The target is N-(5'-phosphoribosyl)anthranilate isomerase from Roseobacteraceae.

Target sequence: MQLDFDRPRAADLSSPEIWLKTLFSSKAARDGKIIRRSLRDIRRYCGLEAFLAEVNRRGYRAFENSGQVIIFCNHAPIRRVSETANRP

Starting minibinder sequence: SEAEEIEEELIDINDMVFEAISDPGADLKKTEKKVIKKLKKLYKKIKKFEKVKKLYEKGMKAVEKNEKKRPSRRILRYLADRMFLMIQELEKQ

Predicted starting complex, target first:
């Protein structure tokens, strides 16, 4: 039995396919924008393997920074516009 | 269909939640208020679908009991889970 404010049990959230549909059917994703999700949420709702497979299937690029994943929901080239730091 | 319309609205609200909780600069209290307002507005459509209505009411009742006791991040994560349950139910329609 679920407590009043406890998050749903894992079994109730075990549809990676629906979660990925939810993610990529949002207006932001449909508009080809850049969206952001945490690795924690990706792991909780679909797992990293299923997430990366779906990103690859759609031809999108995704990058991780400090536990956040940035997803480019388009096919446009990504170019580095900042200078490369000269590191020792 | 009306079920598809509800689902599309929930998907966009859910995206708003995840964008905010993933952004260190986001104003989570402002986001929480906006999300709750949007969910309340959506209720007149949701109530026509009994199973979704029950999911909504359980979730919103819990939020009312907890919103002054819990940080906005916790409220928003709970709402994201509740919206996902509603979306899963609407997929069966």
């Amino acid at each position: 039995m679920q407590l009043d404010f406890d998050r749903p049990r894992a079994a109730d959230l075990s549809s990676p396919e629906i979660w990925l549909k939810t993610l990529f059917s949002s207006k932001a994703a449909r508009d080809g924008k850049i969206i952001r999700r945490s690795l924690r949420d990706i792991r909780r709702y679909c797992g990293l393997e299923a997430f990366l497979a779906e990103v690859n299937r759609r031809g999108y690029r995704a990058f991780e920074n400090s536990g956040q994943v940035i997803i480019f929901c388009n096919h446009a080239p990504i170019r580095r516009v900042s200078e490369t730091a000269n590191r020792p | 269909s009306e079920a598809e319309e509800i689902e599309e609205e929930l998907i966009d609200i859910n995206d708003m939640v995840f964008e905010a909780i993933s952004d260190p600069g986001a104003d989570l209290k402002k986001t929480e208020k906006k999300v709750i307002k949007k969910l309340k507005k959506l209720y007149k459509k949701i109530k026509k679908f009994e199973k979704v209505k029950k999911l909504y009411e359980k979730g919103m009742k819990a939020v009312e009991k907890n919103e002054k006791k819990r940080p906005s991040r916790r409220i928003l994560r709970y709402l994201a889970d509740r919206m996902f349950l509603m979306i899963q139910e609407l997929e069966k329609q």

Every structure and outcome here comes from computational prediction, and none has been tested by experiment.

We begin by changing the binder's phenylalanine 18 to tyrosine. This ring, on helix 1, lies against the target's Arg37, Asp41 and Tyr45. The change is predicted to be neutral. Tyrosine stays with Arg37 and Asp41 but loses Tyr45, and its hydroxyl finds no steady hydrogen bond. The starting design remains the current lead.

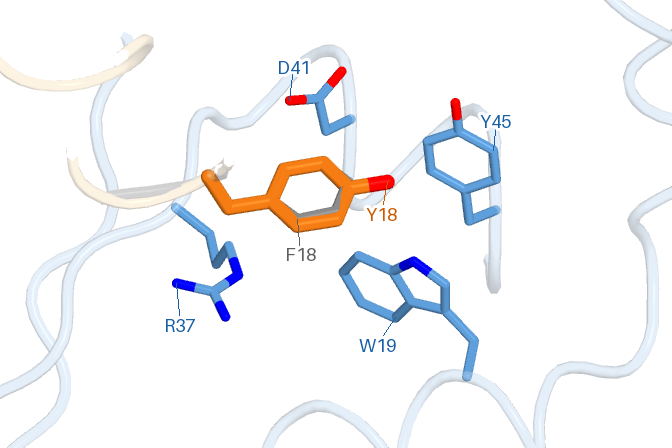
Phenylalanine 18 to tyrosine, with the old side chain in gray, the new one in orange, and the target's Trp19, Arg37, Asp41 and Tyr45 in blue. Dashes in these pictures mark polar contacts in a single prediction; the text counts only contacts that most of the models share.

Over on binder helix 3, we change lysine 65 to arginine. The lysine forms a salt bridge with the target's Asp4. This mutant comes out level in the prediction. Arginine keeps the positive charge yet makes no lasting contact with the target, which suggests that the bridge contributes little.

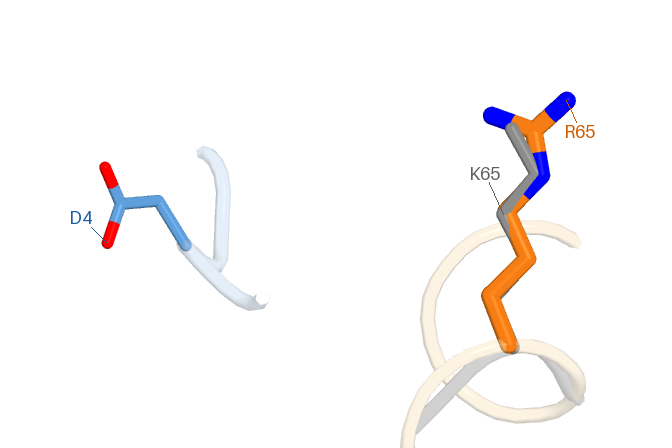
Lysine 65 to arginine, near the target's Asp4.

Now take glutamate 91 to phenylalanine, near the end of binder helix 4. The glutamate touches the target's Ile18 and Lys21 and pairs with the lysine's charge. The prediction is essentially unchanged. The ring rests on the same residues without the salt bridge, so either nonpolar contact makes up for the charge pair or this position matters little.

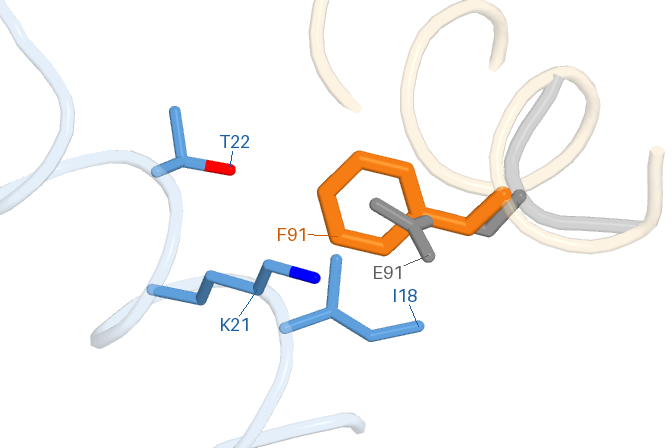
Glutamate 91 to phenylalanine, beside the target's Ile18, Lys21 and Thr22.

Also on helix 4, we change tyrosine 78 to phenylalanine. The tyrosine hydrogen bonds to the backbone of the target's Asp4 and leans on Phe5 and Asp6. Removing its hydroxyl is predicted to be neutral. Only the contact with Phe5 survives, so the hydrogen bond appears dispensable, perhaps because water can satisfy that backbone just as well.

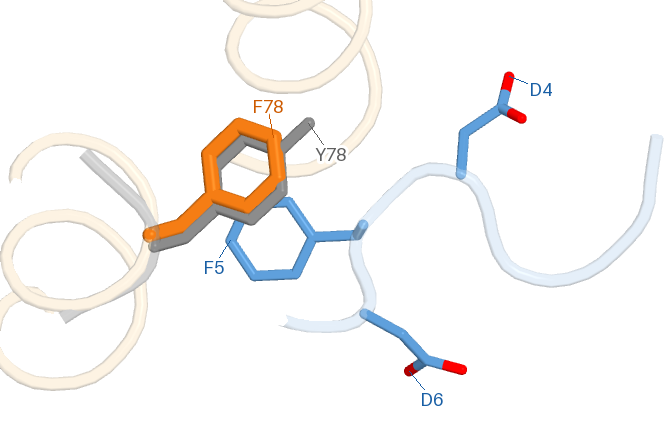
Tyrosine 78 to phenylalanine, with the target's Asp4, Phe5 and Asp6.

Back on helix 1, the change is aspartate 15 to leucine. The aspartate sits against the target's Ser26 and makes a salt bridge with Arg37. The mutant comes out far behind in the prediction. It cannot be placed reliably on the target, so we have no new contacts to interpret. Leucine is similar in size but uncharged, and the likely cost is leaving Arg37 without this partner.

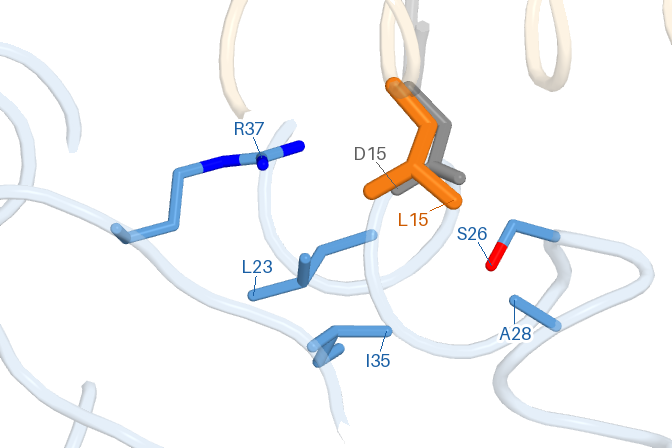
Aspartate 15 to leucine, among the target's Leu23, Ser26, Ala28, Ile35 and Arg37.

Next is isoleucine 75 to leucine, on helix 4, where the binder meets the target's Phe5. Here the prediction hardly moves. Leucine reaches the same ring, and the different branching of these two hydrophobic side chains seems unimportant.

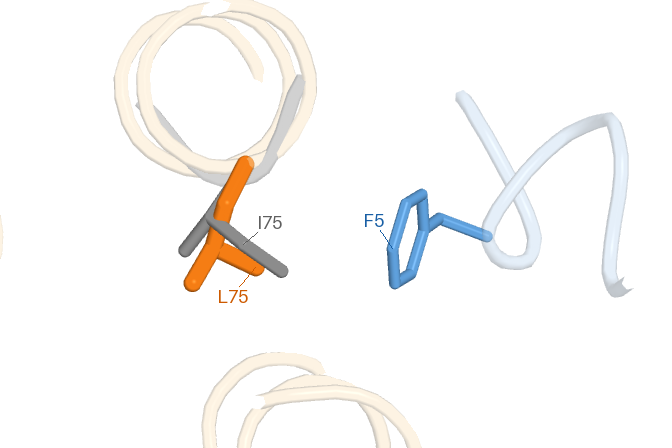
Isoleucine 75 to leucine, next to the target's Phe5.

We return to helix 1 and change phenylalanine 18 to tryptophan. Recall that the target offers this ring Arg37, Asp41 and Tyr45. The mutant ties with the current lead in the prediction. Tryptophan keeps all these neighbors, while other contacts shift, with binder Glu7 and Asp12 pairing with the target's Lys21 and Arg30. The site apparently accepts any of these aromatic rings without rewarding extra size.

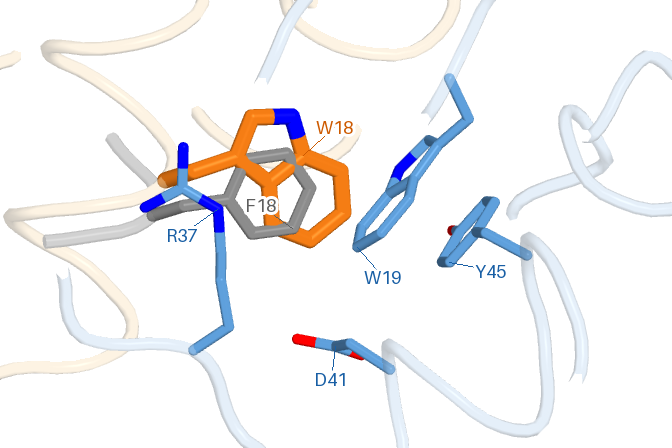
Phenylalanine 18 to tryptophan, with the target's Trp19, Arg37, Asp41 and Tyr45.

On helix 3, consider alanine 62 to serine. The alanine only grazes the target's Asp4 and Phe5. A neutral effect is predicted. Serine makes fuller contact with Phe5, but a small polar group probably has little to offer an aromatic ring.

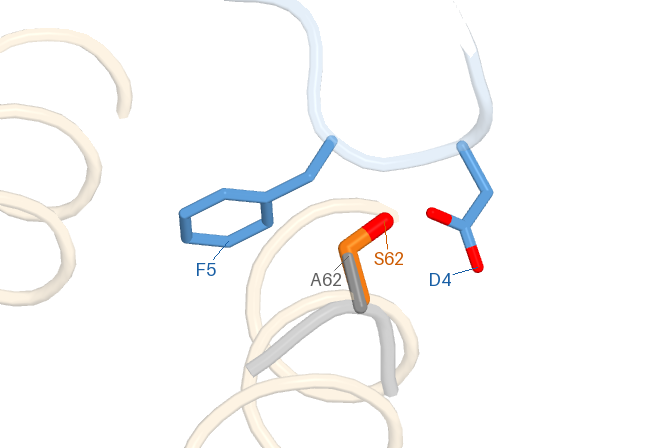
Alanine 62 to serine, near the target's Asp4 and Phe5.

Then we change isoleucine 75 to alanine, trimming a helix 4 side chain that rests on the target's Phe5. This mutant comes out neither ahead nor behind in the prediction. Alanine scarcely reaches the ring, and binder Asn66 loses touch with it too. Since both leucine and alanine are tolerated, the interface does not seem to depend on bulk at position 75.

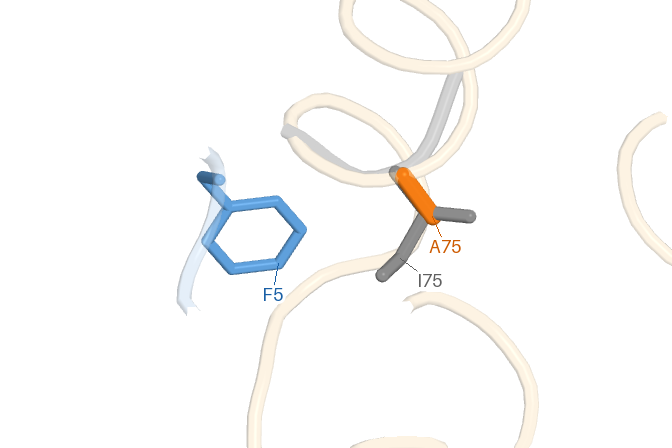
Isoleucine 75 to alanine, beside the target's Phe5.

Further along helix 4 comes aspartate 81 to tyrosine. The aspartate lies against the target's Arg7 and Pro8, forms salt bridges with Arg7 and Arg44, and hydrogen bonds to Tyr45. The change is predicted to be beneficial, and this mutant becomes the current lead. Tyrosine gives up that polar network and settles against the target's Leu3 and Leu13. Elsewhere, binder Glu7 pairs with the target's Lys21, and binder Ser22 and Pro24 gain contact with its Ser38 and Gln68. A plausible reading is that covering hydrophobic surface is worth more here than charge pairs, which must compete with water, though the wider adjustments may also help.

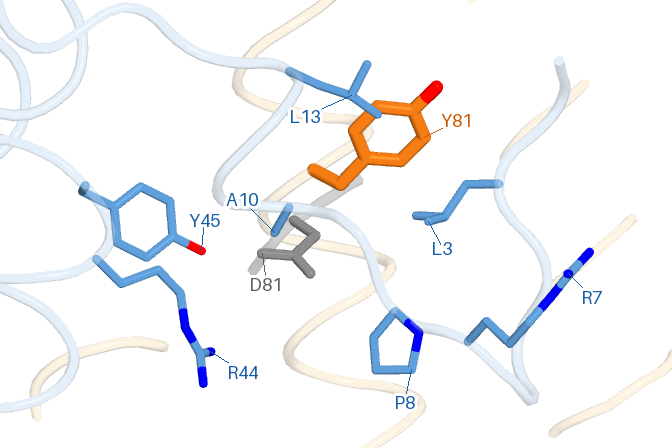
Aspartate 81 to tyrosine, surrounded by the target's Leu3, Arg7, Pro8, Leu13, Arg44 and Tyr45.

With Tyr81 in place, we change isoleucine 11 to asparagine on helix 1. The isoleucine nestles against the target's Thr22, Ser25 and Ser26. This is predicted to be strongly deleterious, and we keep the isoleucine. Asparagine holds on to Thr22 alone. Although these target residues carry hydroxyls, they seem to serve as a surface for a nonpolar side chain to cover, and the amide gains no hydrogen bond to repay the lost fit.

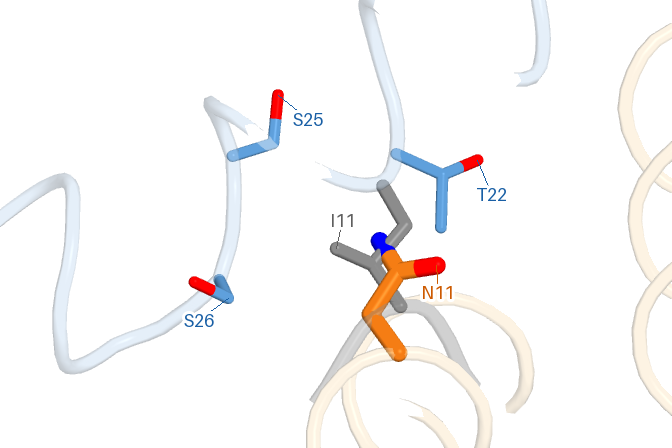
Isoleucine 11 to asparagine, facing the target's Thr22, Ser25 and Ser26.

Now to helix 4, and phenylalanine 84 to aspartate. In the current lead this ring is surrounded by the target's Ser14, Ile18, Trp19, Thr22 and Tyr45. The prediction puts the mutant far behind, and no trustworthy arrangement of the complex emerges. Aspartate probably both removes hydrophobic contact and pushes a charge into a largely nonpolar pocket with nothing to balance it.

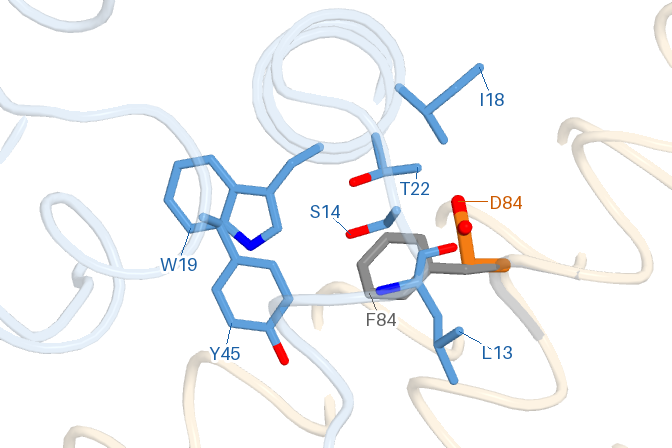
Phenylalanine 84 to aspartate, laid onto the earlier design's pose, with the target's Leu13, Ser14, Ile18, Trp19, Thr22 and Tyr45.

We revisit helix 1 with aspartate 15 to tyrosine. The aspartate still touches the target's Ser26 and pairs with Arg37. The change is predicted to be highly deleterious. Tyrosine actually reaches more of the target, lying against Leu23, Ser26, Ala28, Ile35 and Arg37, with a backbone hydrogen bond to Arg37. But the salt bridge is gone, and nearby binder Glu19 loses its hold on the target's Arg36. Leucine and tyrosine both remove the negative charge, which points to that charge as what this site needs.

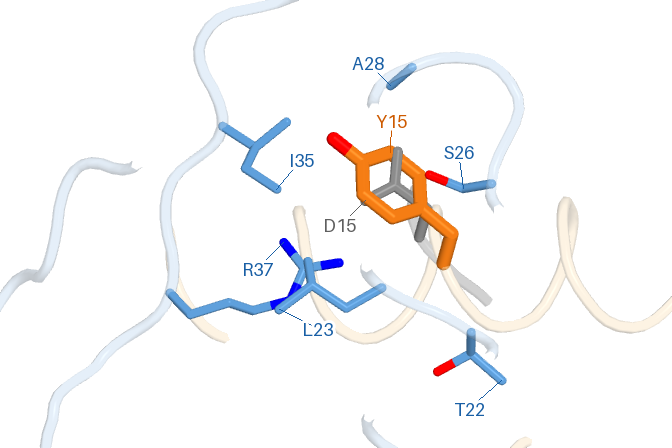
Aspartate 15 to tyrosine, among the target's Thr22, Leu23, Ser26, Ala28, Ile35 and Arg37.

Next we change phenylalanine 84 to leucine, in the helix 4 position enclosed by the target's Ser14, Ile18, Trp19, Thr22 and Tyr45. The mutant comes out ahead in the prediction and takes over as the current lead. Leucine keeps Trp19, Thr22 and Tyr45 while letting go of Ser14 and Ile18. Binder Phe18 now also reaches the target's Trp19, and binder Ser22 moves its hydrogen bond from the backbone of the target's Ser38 to that of Arg36. Set beside the aspartate result, this suggests a pocket that needs a hydrophobic side chain, with a smaller one perhaps letting the neighbors seat better.

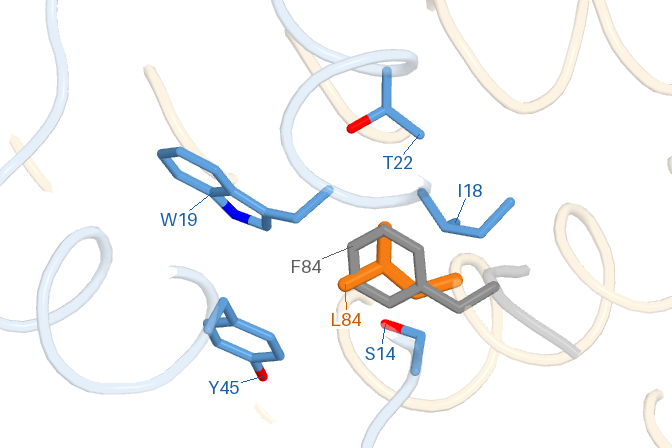
Phenylalanine 84 to leucine, with the target's Ser14, Ile18, Trp19, Thr22 and Tyr45.

Carrying Tyr81 and Leu84, we change glutamate 19 to alanine on helix 1. The glutamate lies along the target's Arg36, hydrogen bonds to its backbone, and forms a salt bridge with Arg37. The change is predicted to be deleterious, so the glutamate stays. Alanine only brushes these arginines, and binder Ser22 shifts its hydrogen bond back to the target's Ser38. The likely cause is the loss of a side chain that both grips this strand's backbone and offsets its positive charge.

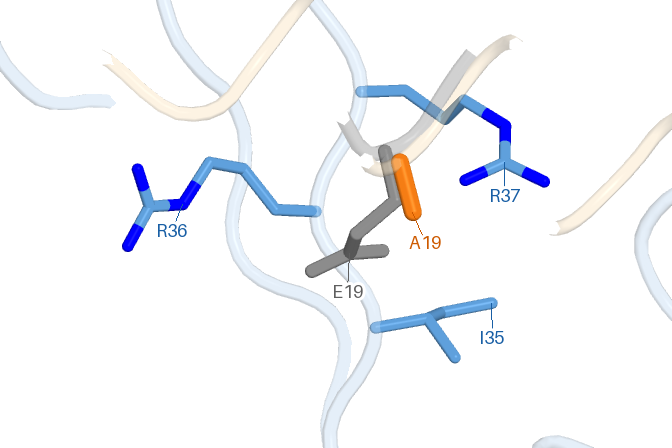
Glutamate 19 to alanine, alongside the target's Ile35, Arg36 and Arg37.

Near the end of helix 4, we shorten glutamate 91 to aspartate. The glutamate contacts the target's Ile18 and Lys21, with a salt bridge to the lysine. The predicted effect is neutral. Aspartate keeps both the bridge and the contact with Ile18. Given that phenylalanine is also tolerated, this position seems to have little preference for length or charge.

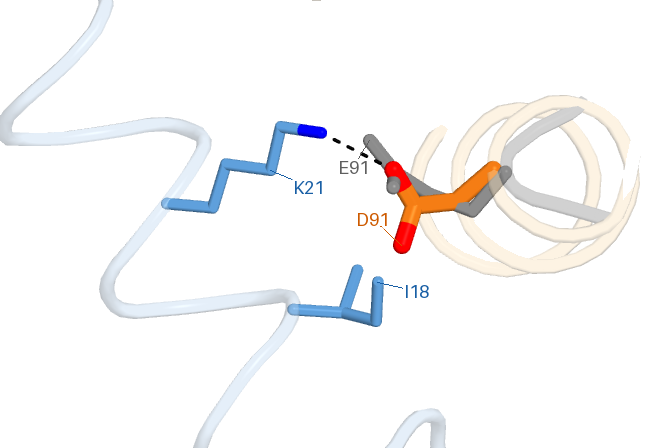
Glutamate 91 to aspartate, beside the target's Ile18 and Lys21.

On helix 1, we change serine 22 to asparagine. The serine hydrogen bonds to the backbone of the target's Arg36 and sits against Arg36, Arg37 and Ser38. In the prediction, the mutant draws even with the current lead. Asparagine keeps a backbone hydrogen bond with Arg36 and adds hydrogen bonding to the target's Gln68. However, it loses Ser38, and binder Phe18 slips away from the target's Trp19, so gains and losses may cancel. We keep the serine.

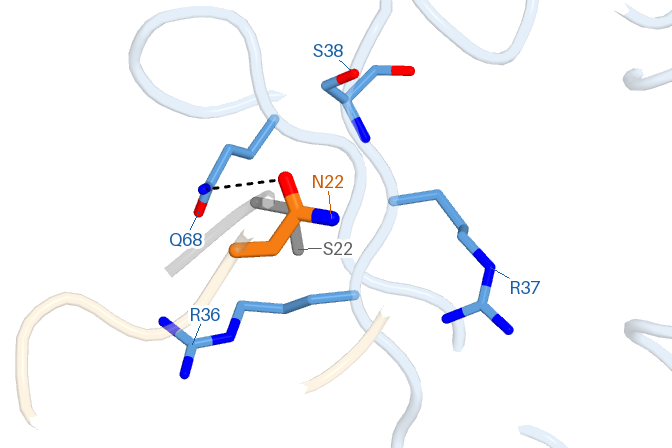
Serine 22 to asparagine, with the target's Arg36, Arg37, Ser38 and Gln68.

The best design therefore carries two changes, aspartate 81 to tyrosine and phenylalanine 84 to leucine. It comes out far ahead of the starting design in the prediction, with a confidently modelled interface in which Tyr81 now rests on the target's Pro8 and Leu13.

Final sequence: SEAEEIEEELIDINDMVFEAISDPGADLKKTEKKVIKKLKKLYKKIKKFEKVKKLYEKGMKAVEKNEKKRPSRRILRYLAYRMLLMIQELEKQ

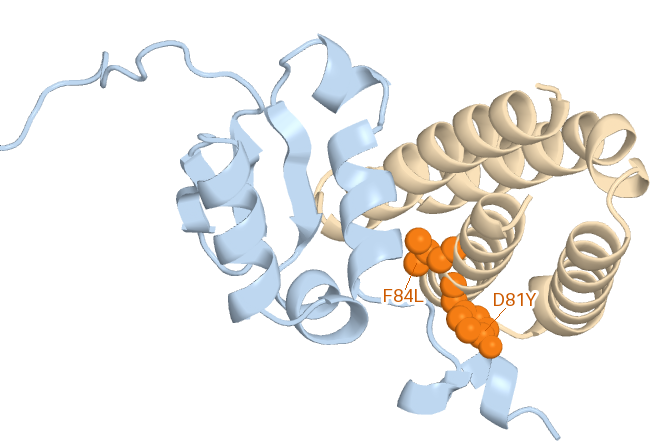
The whole final complex, with the target in pale blue, the binder in pale orange, and the side chains that differ from the start as orange spheres.

So what does this target want from a binder? On helix 4, the predictions favor hydrophobic contact of the right size: a tyrosine at binder position 81 against the target's Leu13, and a leucine at 84 against its Trp19, Thr22 and Tyr45. On helix 1, they favor a nonpolar isoleucine at 11, covering the target's Thr22, Ser25 and Ser26. They also favor acidic side chains at 15 and 19, both facing the target's Arg37, with the glutamate at 19 reaching the backbone of Arg36.

There is more freedom elsewhere. Binder position 18 accepts each aromatic ring tried, 22 takes serine or asparagine, and 91 takes either acid or phenylalanine. The changes at 62, 65, 75 and 78, around the target's Asp4 and Phe5, make no clear predicted difference.

The predictions argue against a charge in the pocket at 84, a polar amide at 11, and removing either acid that faces Arg37. They also caution against judging a design by how much it touches, since tyrosine at 15 reaches more of the target and falls far behind, while leucine at 84 reaches less and comes out ahead.